# Shaping a nanobody against ribosomal protein bS20

An aspartate ringed by binder hydroxyl groups is the landmark of this helical site on small ribosomal subunit protein bS20, from a Dadabacteria bacterium. The binder is a 115-residue nanobody. All structures and binding effects here come from computation, not experiment.

Target sequence: MGLRTKSAQKKHRQNLKRRERNRFVTSTLKTKIKRYSEVVENEDIEQSQTLLKELVSLTDKAATKGVIHKKKASRYVSRFSKKLSDLSQSAGS

Starting nanobody: QVQLQESGGGLVQPGGSLRLSCAASGSVDSIDFNGWYRQPPGKQREWVATITKSGTLYYADSVKGRFAISRDNAKNTVYLQMNDLKPEDTAVYYCNAVYESGLSWGQGTQVTVSS

A model of the two together, with the target as the first chain:
């Protein structure tokens, strides 16, 4: 009886906190991905490198905390890495 | 500034194995992550694998389960263990390092998988 009511209330608070964290992390990722795409399109190599570093770090943290699945993290890293590689080849011509 | 030197490429039969090495020198403490890429004949360079500073590993779907990226921090060297090699793995393999002030690429090492 007491375990059900107190334990359920604690679980509910923890779930709400987890949802808020997940939304923040996901929103932050989406914003930085959009910015990275813009910076790469503008051929700003220095900013692209800086944003790539931040995005890989955020993606790795999100996967470790279970905010995104590791397969999704792999697809993100693939996409970010390909964009920078393409930019670096084009700039080096 | 970080300098990279690849080694370990060569000619191998289908089903064979090779281990590529990528030795880093210079400002190696600033490296945030390392990656392996490959450029097949007549194609654009494509991503293969990444190892982050924290040690998390990421792989392209085409190599997952066959290739393994690893790092020896004492030697400042990143490895790519390539198993069950196939003719489509034939490419020039490049390593890179992304660090605070830039991005460095190695010169590449040729891997040829042919009977």
């Amino acid at each position: 009886m007491g375990l059900r009511t107190k334990s359920a209330q604690k679980k509910h608070r923890q779930n709400l906190k987890r949802r808020e964290r997940n939304r923040f992390v996901t929103s932050t990722l989406k914003t930085k991905i959009k910015r990275y795409s813009e910076v790469v399109e503008n051929e700003d190599i220095e900013q692209s490198q800086t944003l790539l570093k931040e995005l890989v770090s955020l993606t790795d943290k999100a996967a470790t905390k279970g905010v995104i699945h590791k397969k999704k993290a792999s697809r993100y890293v693939s996409r970010f890495s390909k964009k920078l590689s393409d930019l670096s080849q084009s700039a080096g011509s | 500034q970080v300098q990279l030197q690849e080694s370990g490429g060569g000619l191998v039969q289908p089903g064979g194995s090779l281990r590529l090495s990528c030795a880093a020198s210079g400002s190696v403490d600033s490296i945030d992550f390392n990656g392996w890429y490959r450029q097949p004949p007549g194609k654009q360079r494509e991503w293969v694998a990444t190892i982050t500073k924290s040690g998390t590993l990421y792989y392209a779907d085409s190599v997952k389960g066959r290739f393994a990226i690893s790092r020896d921090n004492a030697k400042n060297t990143v490895y790519l263990q390539m198993n069950d090699l196939k003719p489509e793995d034939t490419a020039v393999y490049y390593c890179n390092a992304v660090y605070e002030s830039g991005l460095s690429w190695g010169q590449g090492t040729q891997v040829t998988v042919s009977s």

Numbering is sequential along each chain, with no antibody scheme. That aspartate is target Asp60, which hydrogen-bonds to Ser54, Thr56 and Tyr58 in the binder's CDR2 loop. Each mutant is built on the current lead, the best design so far.

## The CDR2 and CDR3 sides of the site

The first mutant combines Thr56Ser, Val98Gln and Leu103Ile. Thr56 bonds to and rests against target Asp60, Val98 grazes target Leu52, and Leu103 lies against target Gln49 and Leu84. Predicted affinity is about unchanged, so the starting design stays. Ser56 keeps the hydrogen bond, Gln98 makes only glancing contacts, and Ile103 loses Leu84.

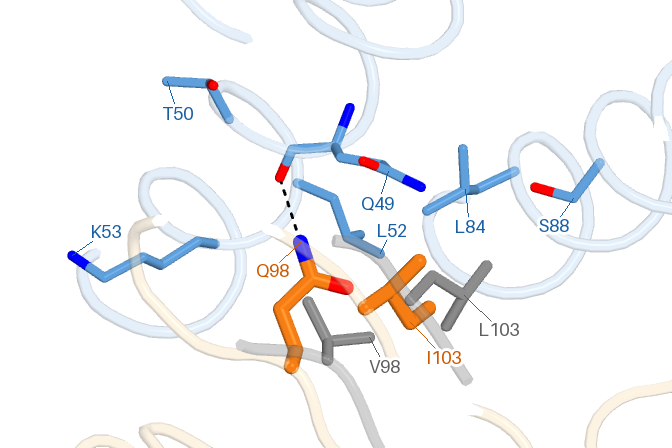
Leu103Ile and Val98Gln near target Gln49, Leu52, Lys53 and Leu84, with old side chains gray, new ones orange and target residues blue. Only one of the repeated predictions is pictured each time, with dashes for its possible hydrogen bonds; a bond that most other predictions lack is treated as absent in the text.

Next come Phe33Tyr, Thr50Ile and Tyr58Asn. Phe33 in CDR1 covers target Leu52 and Val56, Thr50 skims target Val77 and Ser81, and Tyr58 spans target Ala73, Ser74 and Val77 while bonding to Asp60. Predicted binding is much weaker, and no reliable binding mode emerges. Losing the Tyr58 ring is a plausible cause, though it is not tested separately.

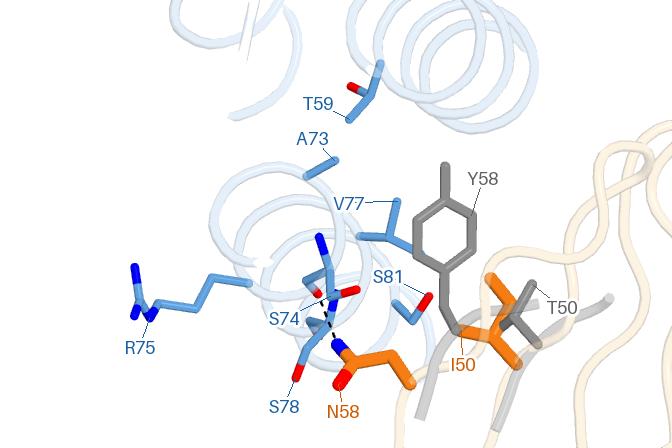
Tyr58Asn and Thr50Ile beside target Ala73, Ser74, Val77 and Ser81.

Gly102Glu replaces a CDR3 glycine that just brushes target Gln49. Predicted affinity decreases. The nanobody's placement becomes uncertain, leaving no contacts to explain the loss.

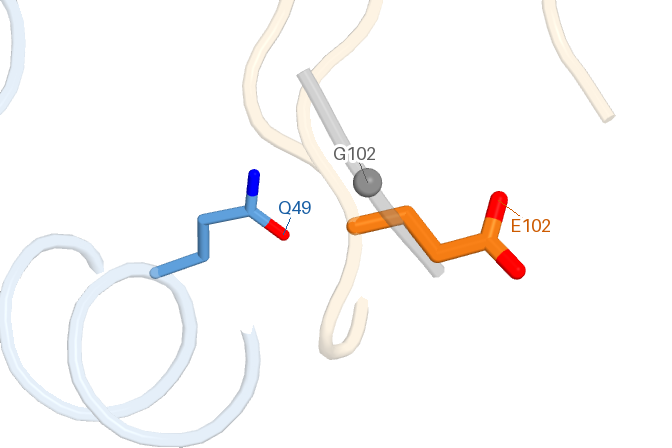
Gly102Glu next to target Gln49.

Lys53Arg changes the binder's own Lys53, which has no stable target contact, and comes with Leu103Ile, at the leucine touching target Gln49 and Leu84. The pair gives weaker predicted binding and a poorly defined complex. Either replacement could be responsible.

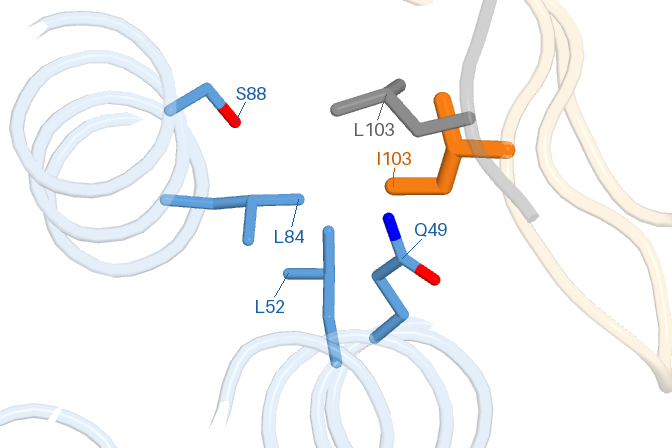
Leu103Ile among target Gln49, Leu52, Leu84 and Ser88.

## CDR1 and the rim of Asp60

Phe33Tyr alters the ring over target Leu52 and Val56, this time with Leu57Trp and Tyr59Asn at positions lacking steady contacts. Predicted affinity decreases, and the binder has no dependable orientation. A hydroxyl may suit that nonpolar patch poorly, but the other replacements cloud the reading.

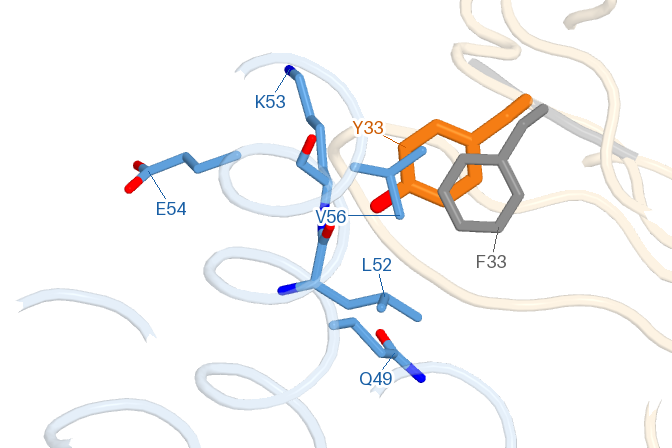
Phe33Tyr facing target Leu52, Lys53 and Val56.

Ser54Asp and Tyr58Glu both replace hydrogen-bond partners of target Asp60. Predicted binding is far weaker, with no convincing docked arrangement. Carboxylates probably repel the aspartate where hydroxyls could donate to it, and the tyrosine ring is gone too.

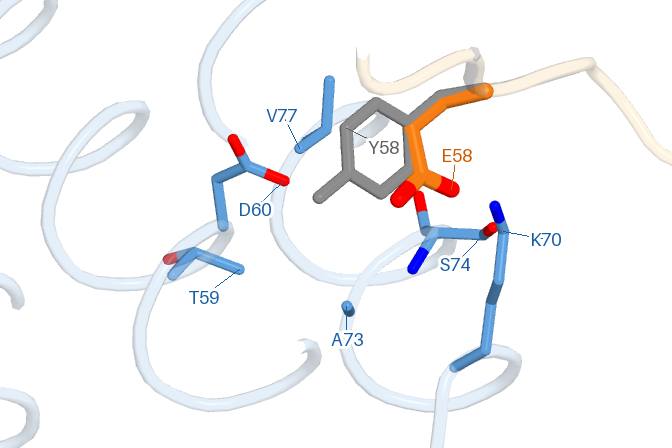
Tyr58Glu overlaid on the earlier design's pose, near target Asp60, Lys70 and Val77.

Val28Thr changes a CDR1 residue with no lasting target contact. Predicted affinity holds about level, and the replacement is not kept. Threonine makes no steady contact either, which likely explains the indifference.

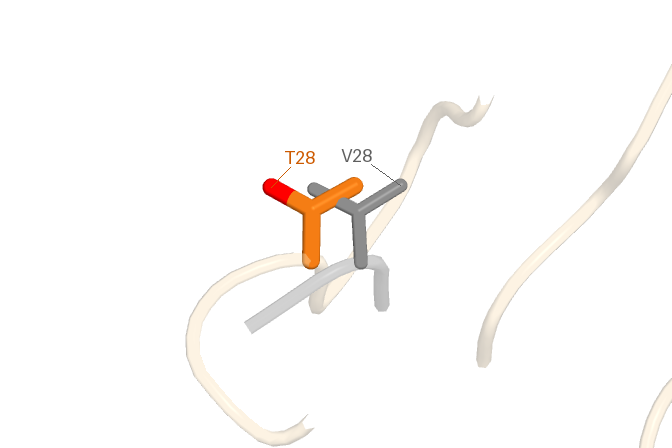
Val28Thr, with no target residue near enough to draw.

## CDR3 beside Gln49 and Leu84

Gly102Arg and Leu103Ile together replace the glycine grazing target Gln49 and the leucine against target Gln49 and Leu84. Predicted binding is essentially the same, so the current lead stands. Arg102 only brushes Gln49, and Ile103 here retains both of leucine's partners.

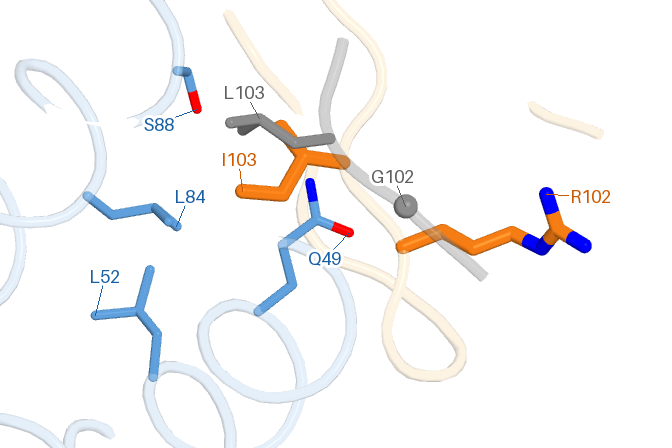
Leu103Ile and Gly102Arg near target Gln49 and Leu84.

Leu103Ile alone isolates the change at that same Gln49 and Leu84 contact. Predicted affinity decreases, and the binding mode turns uncertain. Isoleucine branches closer to the backbone and may fit less comfortably. Its companions in the neutral mutants apparently offset the cost, though the contacts do not show how.

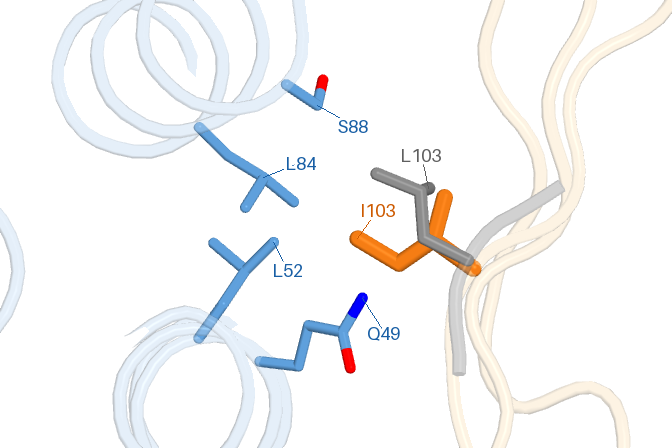
Leu103Ile with target Gln49, Leu52, Leu84 and Ser88.

## Around Lys53, Asp60 and Lys70

Asp32Ser, Thr52Val and Thr56Ser arrive together. Asp32 forms a salt bridge with target Lys53, Thr52 lightly touches target Val56 and Asp60, and Thr56 bonds to Asp60. Predicted affinity increases greatly, and this mutant becomes the current lead.

Ser32 still rests on Lys53 without the salt bridge, Val52 presses against Asp60, and Ser56 keeps its hydrogen bond. Binder Tyr58 also gains packing against target Asp60 and Lys70. CDR2 may be seating more snugly, but no single replacement can take the credit.

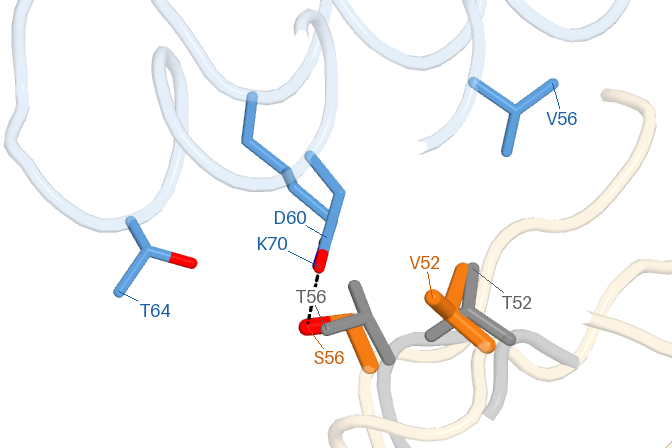
Thr56Ser and Thr52Val around target Val56, Asp60, Thr64 and Lys70.

Leu57Met and Tyr58Arg follow. Leu57 now has a backbone hydrogen bond with target Lys70, while Tyr58 bonds to Asp60 and covers Lys70, Ala73, Ser74 and Val77. The result is much weaker predicted binding, without a trustworthy pose. Arginine could in principle pair with aspartate, which suggests that opposite charge is no substitute for the ring's shape.

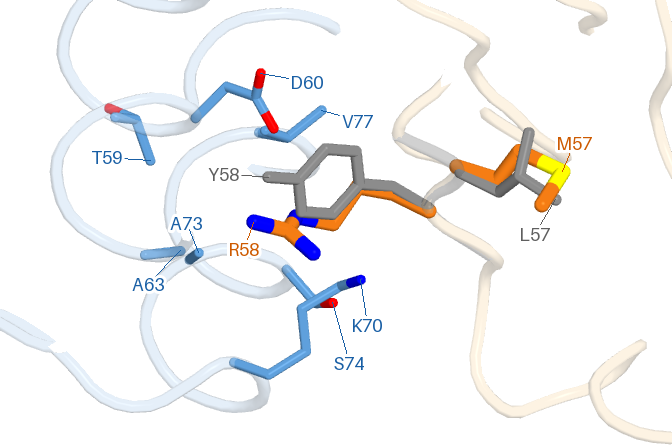
Tyr58Arg and Leu57Met overlaid on the earlier design's pose, near target Asp60, Lys70 and Val77.

Another mutant carries Tyr58Ser, Glu100Trp and Gly102Tyr. It replaces that same tyrosine, a glutamate salt-bridged to target Lys53, and the glycine near target Gln49. Predicted affinity decreases sharply, and the complex cannot be placed reliably. Serine is probably too short to stand in for tyrosine, although the bulky CDR3 additions may also hurt.

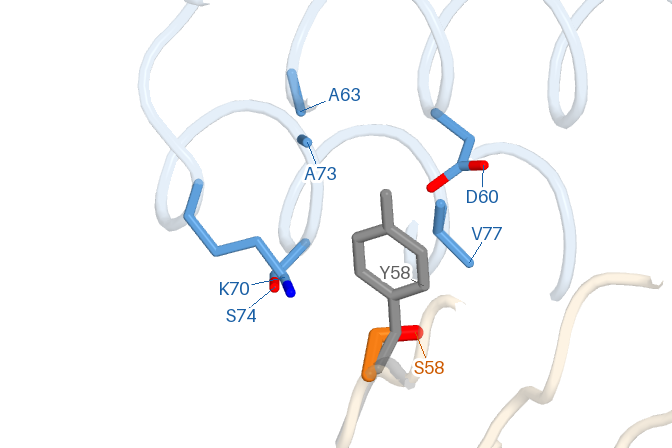
Tyr58Ser overlaid on the earlier design's pose, beside target Asp60, Ala73, Ser74 and Val77.

Ser56Asn and Tyr99Arg change a hydrogen-bond partner of target Asp60 and a tyrosine that skims target Lys53. Predicted binding becomes far weaker. Asn56 keeps the Asp60 bond and adds one to target Thr64, and Arg99 still only skims Lys53, but binder Gln39 loses its bond to target Gln89. The local contacts do not explain the drop; the distant loss may reflect a shift of the whole nanobody.

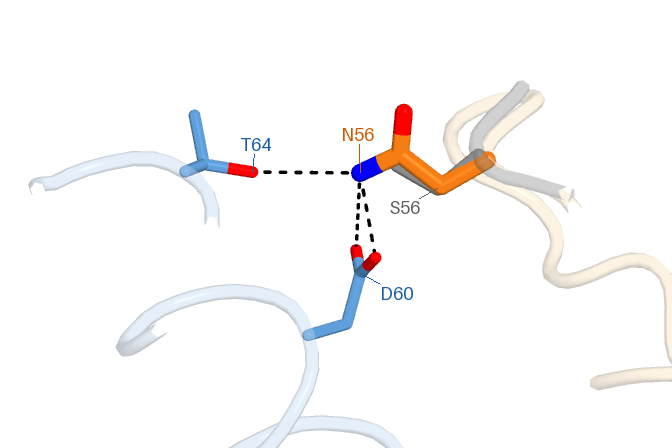
Ser56Asn with target Asp60 and Thr64.

Asp29Ser and Leu57Thr replace a CDR1 residue without steady contacts and the leucine that has a backbone bond with target Lys70. Predicted binding is stronger, and both join the current lead. Ser29 has no steady partner either, Thr57 preserves the backbone bond, and binder Val98 loosens against target Lys53. These contacts offer no clear reason for the gain.

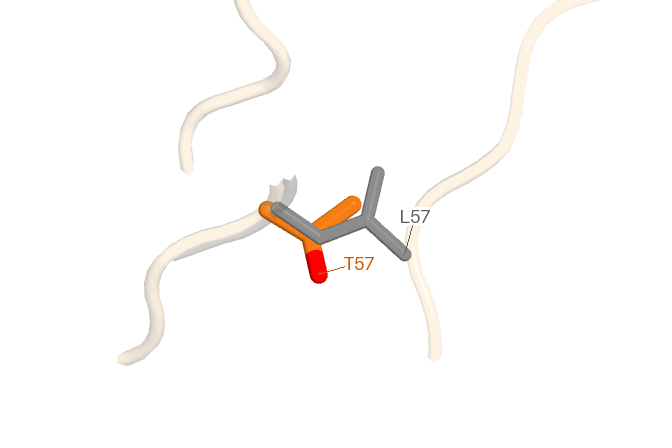
Leu57Thr, with no target residue close enough to appear.

## The Gln49, Leu52 and Lys53 patch

Val98Met replaces a CDR3 valine that only grazes target Leu52 and Lys53. Predicted affinity increases, making this the current lead. Met98 lies against target Gln49, Leu52 and Lys53, and binder Glu100 gains a backbone hydrogen bond with that lysine. A longer, flexible, nonpolar side chain likely fills space that valine cannot reach.

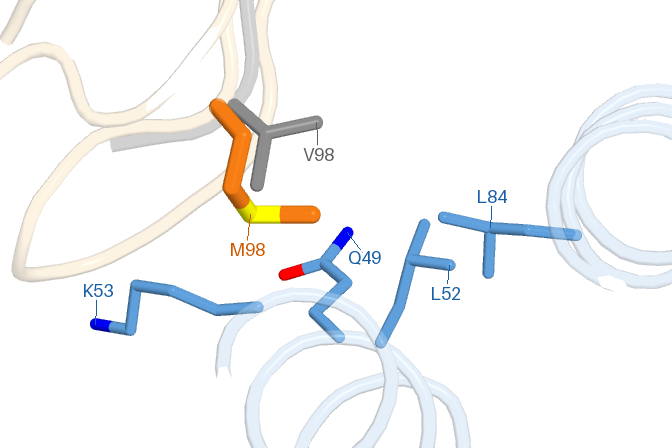
Val98Met among target Gln49, Leu52, Lys53 and Leu84.

Leu103Ile is now made with Met98 in place, again at the leucine touching target Gln49 and Leu84. Predicted binding is weaker, so leucine stays. Ile103 holds Gln49 but loses Leu84, and binder Arg45 comes away from target Gln89. This is consistent with leucine being the better shape here.

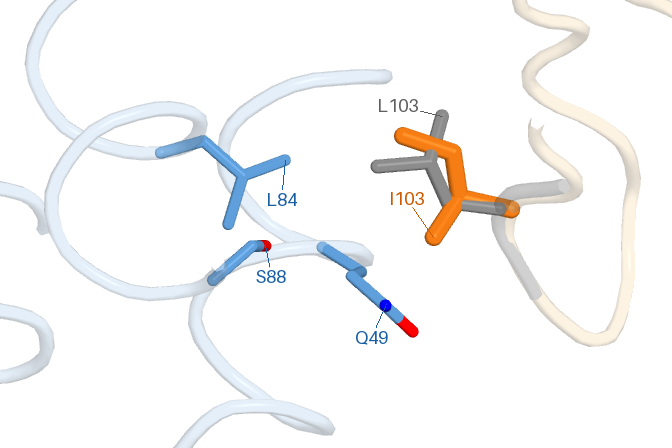
Leu103Ile beside target Gln49, Leu84 and Ser88.

Ser56His, Tyr59His and Met98Ser replace the serine bonded to target Asp60, a tyrosine brushing target Ser74, and the methionine covering this patch. Predicted affinity decreases steeply. His56 bonds to and packs against target Asp60 and Thr64, but His59 has no steady contact and Ser98 scarcely reaches target Lys53. Binder Phe33 picks up that lysine, while binder Arg45 loses target Ser85 and Gln89. Removing methionine's packing probably contributes, and a larger residue at binder position 56 again coincides with lost framework contacts.

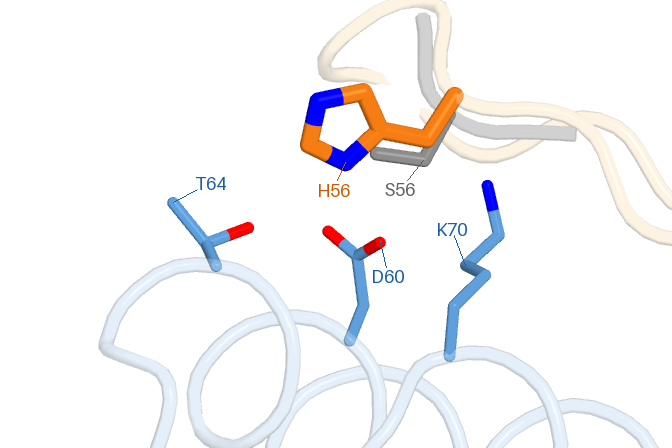
Ser56His near target Asp60, Thor64 and Lys70.

## The whole interface

The best design carries Asp29Ser, Asp32Ser, Thr52Val, Thr56Ser, Leu57Thr and Val98Met. Its predicted binding is much stronger than the starting nanobody's, and its interface is modelled with confidence.

Final nanobody: QVQLQESGGGLVQPGGSLRLSCAASGSVSSISFNGWYRQPPGKQREWVATIVKSGSTYYADSVKGRFAISRDNAKNTVYLQMNDLKPEDTAVYYCNAMYESGLSWGQGTQVTVSS

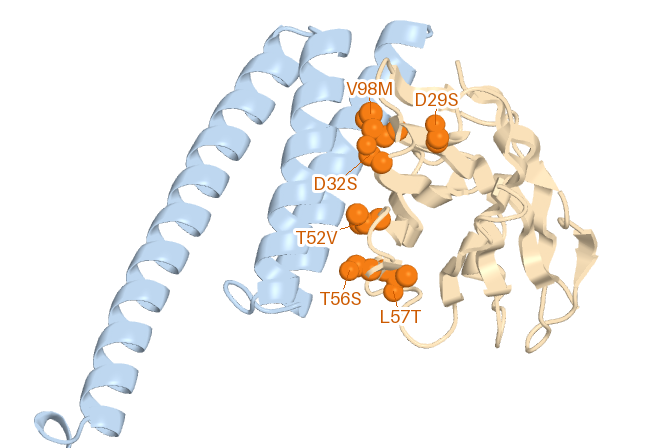
The final complex, with the target pale blue, the binder pale orange and side chains that differ from the start as orange spheres.

The predictions favor a binder that surrounds target Asp60 with neutral hydroxyls from Ser54, Ser56 and Tyr58, with Val52 packed alongside. Tyr58 appears central because it supplies both a hydrogen bond and a broad ring. Every mutant lacking it has far weaker predicted binding, although each also carries other replacements.

Over target Gln49, Leu52, Lys53, Val56 and Leu84, they favor well-shaped nonpolar side chains: binder Phe33, the long Met98, and leucine rather than isoleucine at 103. The framework residues Tyr37, Gln39, Arg45, Trp47 and Trp105 cover the target from Val77 to Gln89, but none is varied, so their preferences remain untested.

The predictions argue against acids facing Asp60 and against glutamate at binder position 102. More tentatively, they disfavor tyrosine at 33, asparagine or histidine at 56, and serine at 98. The salt bridge from binder Asp32 appears dispensable, and a close fit seems to count for more than an extra polar bond.